# Side chains at the interface of a nanobody and an Xcc1710-like protein

Our starting design was a 123-residue nanobody, modelled against an Xcc1710-like domain-containing protein from Gammaproteobacteria.

The target: MNFSLADSADGFNIQAFEPGEIRINERIFTRNLILTPEKLLEDWPAEDVASLQDTHFEAILELAPDILLLGTGERQIFPSAACYANLMSRRIGIEIMDTAAACRTYNILAAEDRRVAAALLLR

The starting nanobody: DVQLVESGGGLVQPGGSLRLSCAASGRTDGLWAMGWFRQAPGKEREFIGAISLLRGTTYYALSEKGRFTISRDNSKNTLYLQMNSLRPEDTAVYYCAASLVVATPGPELYDYWGQGTLVTVSS

Predicted starting complex, target first:
Amino acid sequence: MNFSLADSADGFNIQAFEPGEIRINERIFTRNLILTPEKLLEDWPAEDVASLQDTHFEAILELAPDILLLGTGERQIFPSAACYANLMSRRIGIEIMDTAAACRTYNILAAEDRRVAAALLLR
Amino acid sequence: DVQLVESGGGLVQPGGSLRLSCAASGRTDGLWAMGWFRQAPGKEREFIGAISLLRGTTYYALSEKGRFTISRDNSKNTLYLQMNSLRPEDTAVYYCAASLVVATPGPELYDYWGQGTLVTVSS
């Protein structure tokens, strides 16, 4: 899987979000994505919460964050417990929230130098 | 090891209020979330709500929002469930649970469980 690397000392910052569109470091993205301060995966194949499977989180296992923020779109929706199968063994804390809240929380945690990843469903 | 001990259960009349406590002890520094479940006779264990220990965010089952409030006392590692406007159908054994990874409705994602405290709502 192909990550884009941040080219600034401040890393990837989320600058704006609305359903279907996110601005990160002056670039606009319209597809679901995963980011940390250091890396961006803009081709995350997750479609919606109902279809999430443990295989959708393989990038998270590689990134190895302390904290995963799952942005579930316009509303908070708890995914199936089966999708957490591989994450539970890695002691990654998981927060589930609407995507707007996930964007705000990501920026806060990244500014605190926390090892955070955000997996964001834009709609 | 983490140990959870519930208290505050008892007999209460319809329309009354009751506050449950859950004291957490042992190696609690790895806990990610704590929550409340209940089990009425002949029924499956039902999620009431949970709190994430990262930022104190609370999550409630849709059916319980408005009558029950989850809070905690960080200095005492104590979780509370305030129950108002109690009805006979709230009669159940109430369980405290803790997760190392996520605050979610699925009981299989909680690593530690208390013994339960009985709440009886009856005139």
């Amino acid at each position: 899987m192909n990550f884009s690397l941040a080219d600034s000392a401040d890393g990837f910052n989320i600058q704006a979000f609305e359903p279907g569109e996110i601005r990160i470091n002056e670039r606009i993205f319209t597809r679901n994505l995963i980011l940390t301060p250091e890396k961006l995966l803009e081709d995350w194949p997750a479609e919606d919460v109902a279809s999430l499977q443990d295989t959708h989180f393989e990038a998270i296992l590689e990134l190895a964050p302390d904290i995963l923020l799952l942005g579930t779109g316009e509303r908070q929706i708890f995914p199936s417990a089966a999708c957490y199968a591989n994450l539970m063994s890695r002691r990654i804390g998981i927060e589930i929230m609407d995507t707007a809240a996930a964007c705000r929380t990501y920026n806060i945690l990244a500014a605190e130098d926390r090892r955070v990843a955000a997996a964001l469903l834009l709609r | 090891d983490v140990q959870l001990v519930e208290s505050g259960g008892g007999l209460v009349q319809p329309g009354g209020s009751l506050r449950l406590s859950c004291a957490a002890s042992g190696r609690t520094d790895g806990l990610w979330a704590m929550g409340w479940f209940r089990q009425a006779p002949g029924k499956e264990r039902e999620f009431i709500g949970a709190i994430s220990l990262l930022r104190g965010t609370t999550y409630y089952a849709l059916s319980e929002k408005g009558r029950f409030t989850i809070s905690r006392d960080n200095s005492k590692n104590t979780l509370y469930l305030q129950m108002n406007s109690l009805r006979p159908e709230d009669t159940a054994v109430y369980y405290c649970a803790a997760s190392l990874v996520v605050a979610t409705p699925g009981p299989e994602l909680y690593d530690y469980w208390g013994q339960g405290t009985l709440v009886t709502v009856s005139s």

We numbered each chain sequentially, without an antibody scheme. Nothing here was measured; every structure and outcome was computed.

All three binding loops met the target. In CDR1, W32 lay against target I67 and G93 through E95. From CDR2, S52 and Y59 hydrogen-bonded to target E95. CDR3 covered target F78, A81, Y84 and M88, while its V101 made a backbone hydrogen bond with target I94.

Each mutant was built on the best design so far, our reference, and compared with it.

## 1. T104V and P105F

We began in CDR3 with T104V and P105F, where both original residues rested on target F78. This mutant was predicted to bind far more weakly than the reference. It had no reliable pose, so we could not tell which mutation was responsible.

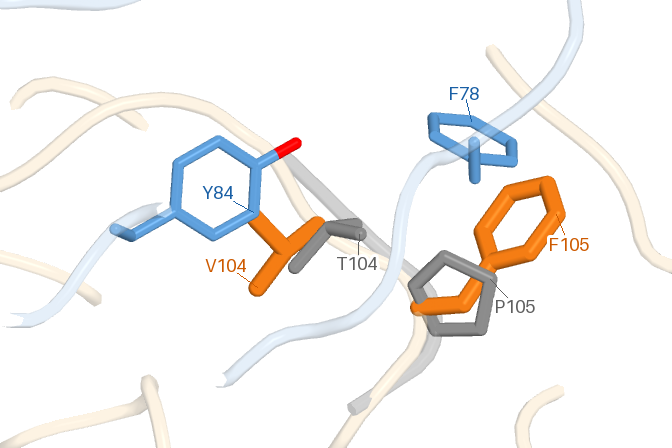
P105F and T104V overlaid on the earlier pose near target F78 and Y84, with old side chains gray, new ones orange and target residues blue. Here and below, any dashes link polar atoms that lie close in one sampled model; a bond that most other predictions lack is treated as absent in the text.

## 2. P105K

P105K changed only the proline against target F78. Predicted binding deteriorated sharply, and the nanobody could not be placed with confidence. Proline probably both shaped the loop and suited the aromatic ring, two jobs a flexible, charged lysine would do poorly.

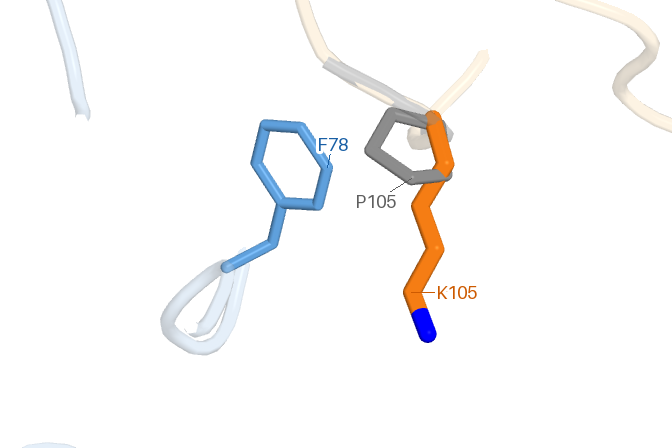
P105K overlaid on the earlier pose beside target F78.

## 3. G30D

In CDR1, G30D replaced a glycine that had no consistent target contact. With it installed, the nanobody was predicted to be a far superior binder and became the reference. The aspartate formed a salt bridge with target R91. That pairing may have helped, as may the stiffening that comes from replacing glycine.

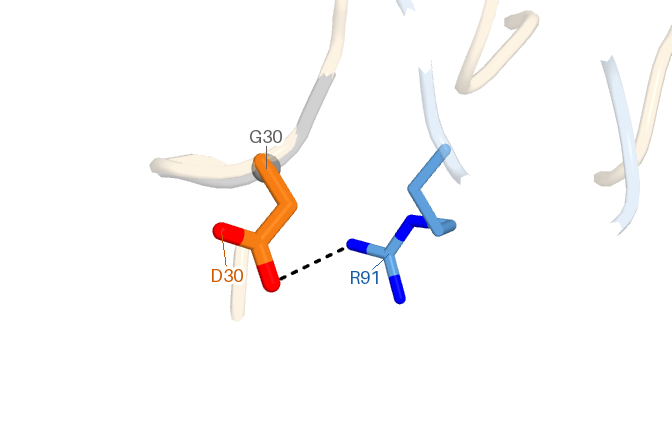
G30D beside target R91.

## 4. W32A and Y59L

Next came W32A with Y59L. The tryptophan had covered target I67 and G93 through E95, hydrogen-bonding to E95 and the I94 backbone. The tyrosine had touched target Q76 and F78 and bonded to E95 and the I96 backbone. Modelled binding was much weaker, with no dependable pose. Losing two aromatic rings and their hydrogen bonds was probably too costly.

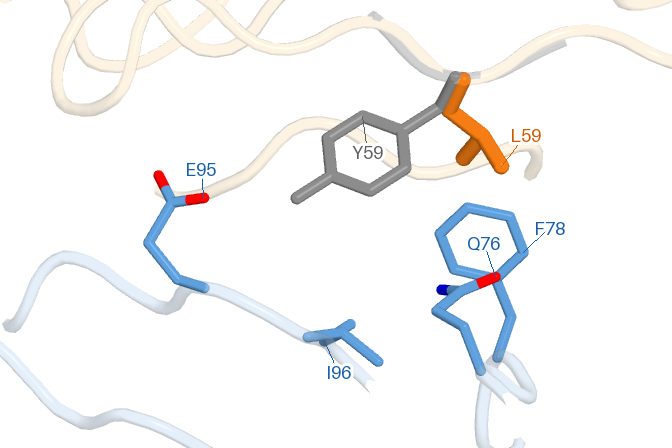
Y59L overlaid on the earlier pose near target Q76, F78, E95 and I96.

## 5. W32Y and A103F

W32Y put a smaller ring in place of that same tryptophan, while A103F enlarged a residue that grazed target F78. Computed binding deteriorated greatly, and no convincing pose emerged. Tyrosine may have missed the tryptophan's hydrogen bonds, or phenylalanine may have crowded CDR3.

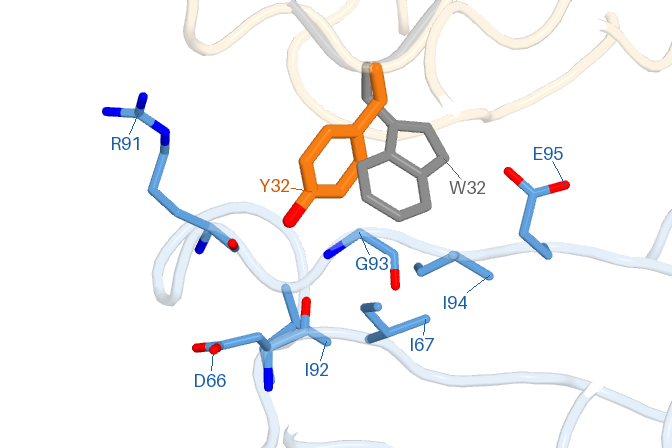
W32Y overlaid on the earlier pose near target I67, G93, I94 and E95.

## 6. R55L and A103M

R55L replaced a CDR2 arginine that by then only brushed target T105, I108, L109 and E112, and A103M lengthened the alanine near target F78. The pair gave a far superior binder in the prediction, and we carried both forward.

Binder L55 settled against target E95 and T105, while M103 lightly touched target F78 and I94. Elsewhere, binder L54 and T104 lost packing on target E95 and F78 respectively, and binder Y59 lost its hydrogen bond to E95. The leucine's fit plausibly outweighed those losses, but neither mutation was tested alone.

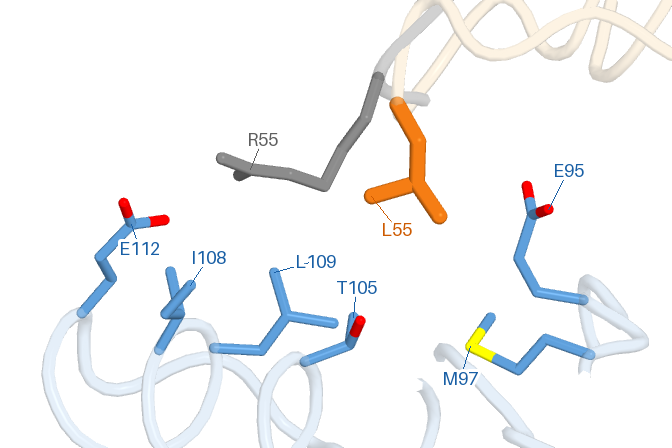
R55L among target E95, M97, T105, I108, L109 and E112.

## 7. L109Y

We evaluated L109Y, at the CDR3 leucine lying across target A81, Y84 and M88. This mutant was expected to bind far more weakly. Tyrosine kept A81 and M88 but lost Y84, although binder V101 and T104 gained contacts. Its flat, polar-tipped ring probably fitted this helical patch less well.

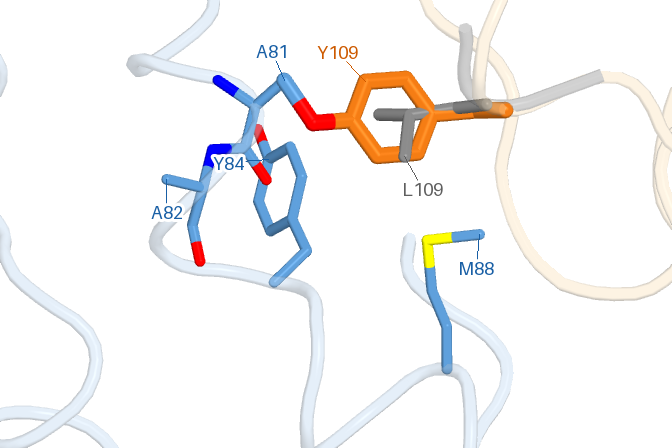
L109Y against target A81, Y84 and M88.

## 8. V102F

V102F enlarged a CDR3 valine nestled against target Y84 and I94. Predicted binding fell steeply, leaving no trustworthy pose. The likeliest reading was that a space suited to valine could not take a phenyl ring.

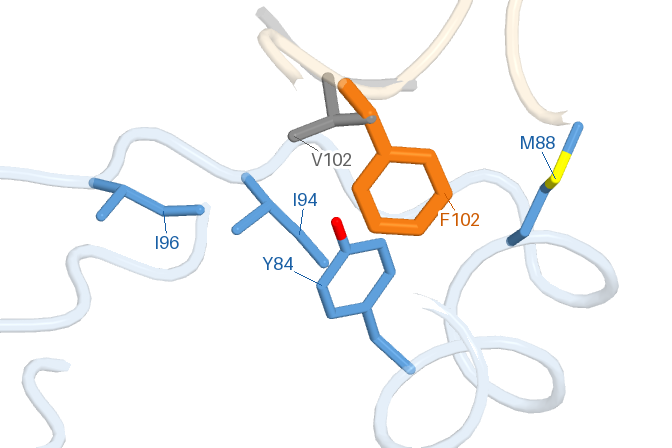
V102F among target Y84, M88, I94 and I96.

## 9. L54K

Back in CDR2, L54K put a charge where leucine leaned on target I67. The model gave a roughly equivalent binder, and the reference stayed. Lysine only skimmed target E95. Binder V101 gained contact with target R91 while binder L55 lost target T105, changes that may have balanced out.

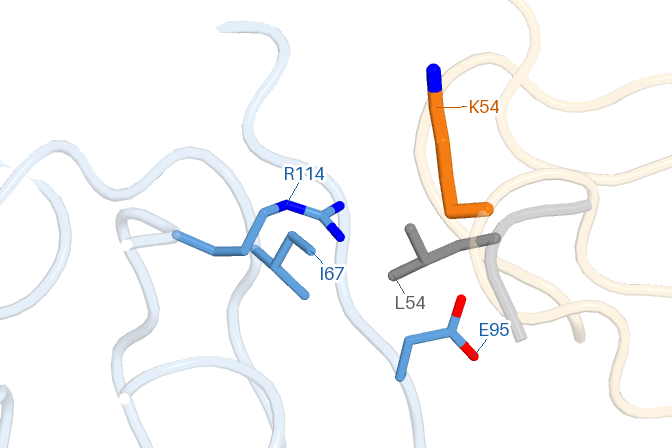
L54K near target I67, E95 and R114.

## 10. L54I

We then evaluated L54I, at the same leucine on target I67. This mutant was predicted to bind more strongly and became the reference. Isoleucine made only light contact with target I67 and E95, but binder L100 now rested on target R91. A subtle shift in seating may have helped; the local contacts did not explain the gain.

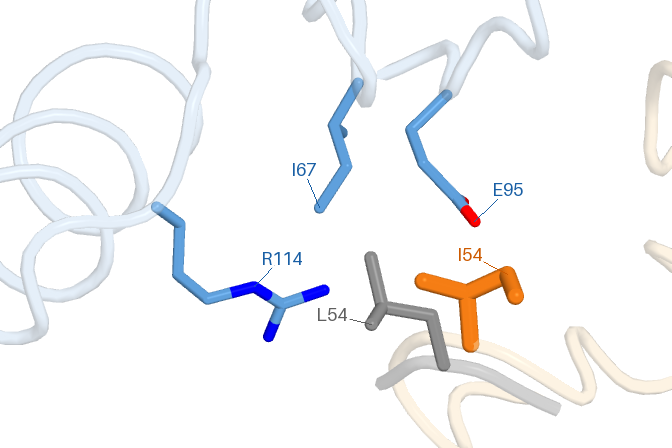
L54I near target I67, E95 and R114.

## 11. L109E

L109E made an acid of the leucine spanning target A81, Y84 and M88. Computed binding deteriorated. Glutamate, like tyrosine, kept A81 and M88 but lost Y84. Binder W32 and E108 also lost their packing on target I94 and A81, respectively. Both replacements suggested that this patch preferred an aliphatic side chain.

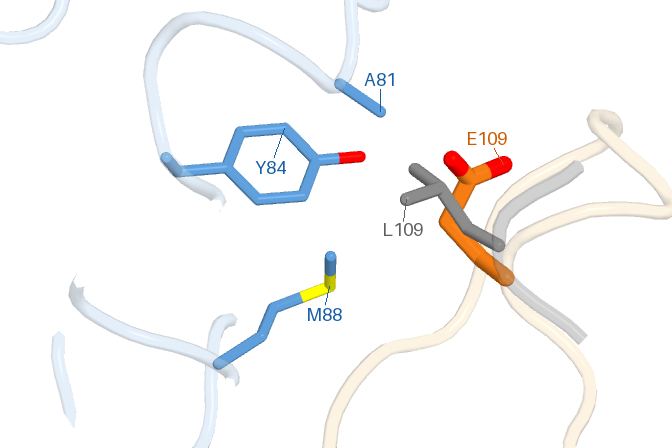
L109E against target A81, Y84 and M88.

## 12. W32K

W32K changed only the tryptophan that covered target I67 and G93 through E95. With lysine installed, the nanobody was predicted to be an inferior binder. The new residue touched just G93, and both hydrogen bonds were gone, with mixed gains and losses elsewhere. A positive charge near target E95 apparently could not replace the broad indole ring.

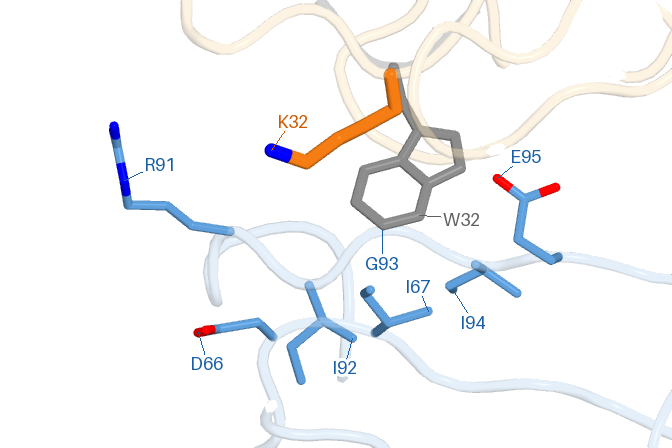
W32K near target I67, G93, I94 and E95.

## 13. V101G and T104S

V101G and T104S trimmed two CDR3 residues. The valine had touched target M88 and bonded to the I94 backbone, while the threonine grazed target F78. The mutant bound more weakly in the model.

Glycine kept the backbone bond but lost M88, which binder V102 picked up, and serine settled on F78. Binder W32 and L100 lost packing on target I94 and R91. Lost bulk and a looser loop were plausible causes, though we could not separate the mutations.

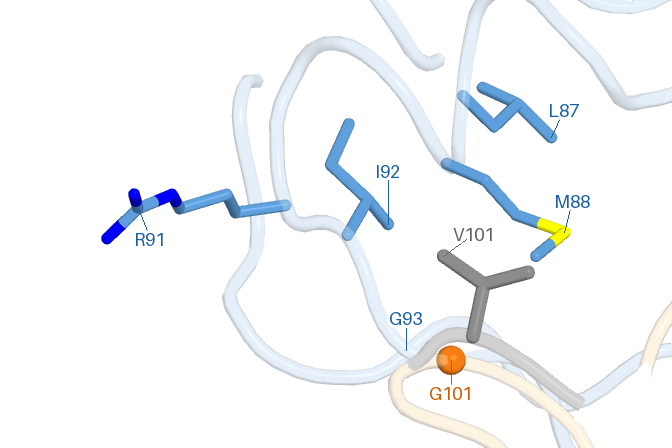
V101G near target L87, M88 and R91.

## 14. D30S

D30S replaced the CDR1 aspartate, which by now made only glancing contact with target R91. Predicted binding remained comparable, and we kept aspartate. Serine had no lasting target contact, so the charge seemed dispensable here. Perhaps the earlier gain owed something to simply replacing glycine.

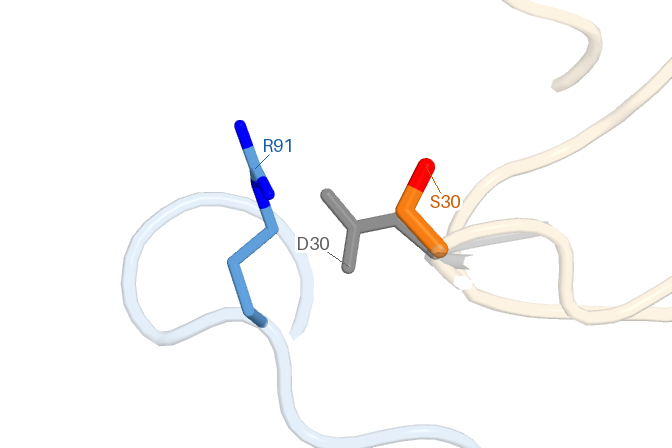
D30S beside target R91.

## 15. L55S

L55S shortened the CDR2 leucine lying against target E95 and T105. With serine there, the prediction was for a far inferior binder. Serine hydrogen-bonded to E95, but the leucine's packing disappeared, and binder L100, E108 and L109 each lost contact as well. Nonpolar bulk seemed worth more here than a hydrogen bond.

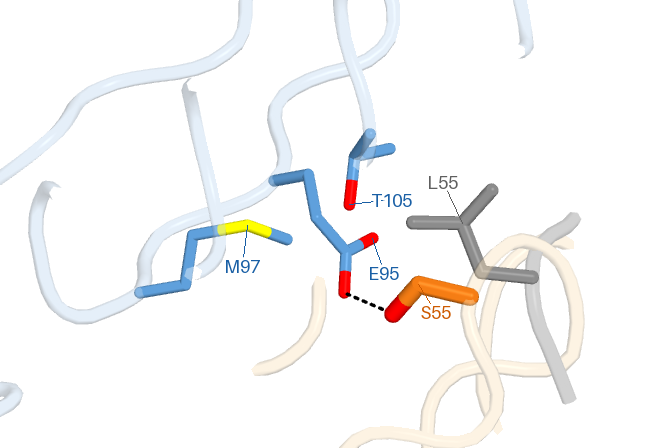
L55S near target E95, M97 and T105.

## 16. M103Y and E108W

We evaluated M103Y with E108W, where methionine had brushed target F78 and I94 and glutamate had rested on target A81. This mutant was expected to bind much more weakly, and its pose was uncertain. Either large ring might have crowded the interface or reshaped CDR3.

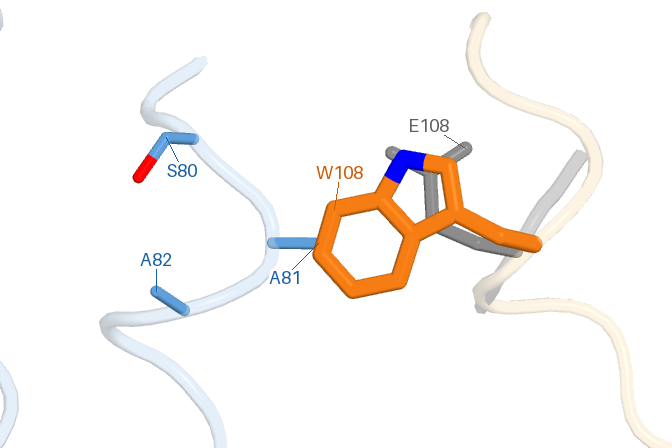
E108W overlaid on the earlier pose near target S80, A81 and A82.

## 17. T57R

T57R lengthened a CDR2 threonine that just reached target E95. Modelled binding stayed about the same, so the reference stood. Arginine lay against target M97, and binder L55 gained contact with target L109. The cost of ordering a long, charged side chain may have offset those additions.

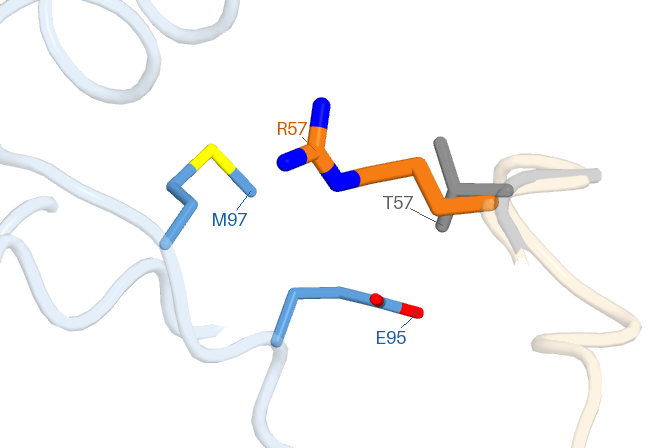
T57R near target E95 and M97.

## What this target wanted from a binder

The best design carried G30D, L54I, R55L and A103M. It had a confidently modelled interface and was predicted to bind far more strongly than the start.

Its sequence: DVQLVESGGGLVQPGGSLRLSCAASGRTDDLWAMGWFRQAPGKEREFIGAISLILGTTYYALSEKGRFTISRDNSKNTLYLQMNSLRPEDTAVYYCAASLVVMTPGPELYDYWGQGTLVTVSS

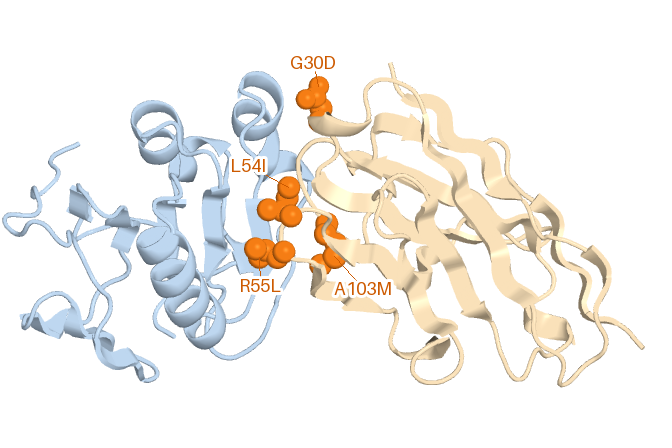
The whole final complex, with the target pale blue, the binder pale orange and side chains that differ from the start as orange spheres.

So what did the predictions favor? Along the target strand at I94 and E95, they favored tryptophan at binder position 32, combining broad packing with hydrogen bonds. Binder S52 and the V101 backbone added further bonds. In CDR2, they preferred leucine at 55, against target E95 and T105, and isoleucine at 54. Binder Y59 stayed against target Q76 and F78, though it was never changed alone.

In CDR3, they favored compact nonpolar side chains: proline at 105 on target F78, valine at 102 against target Y84 and I94, leucine at 109 across target A81, Y84 and M88, and probably valine at 101. Binder positions 30 and 57 were more forgiving, accepting serine and arginine respectively.

The predictions argued against shrinking binder W32 or L55, placing charge at binder 105 or 109, and adding aromatic rings to CDR3. Every mutant with such a ring, alone or in a pair, was predicted to bind far more weakly.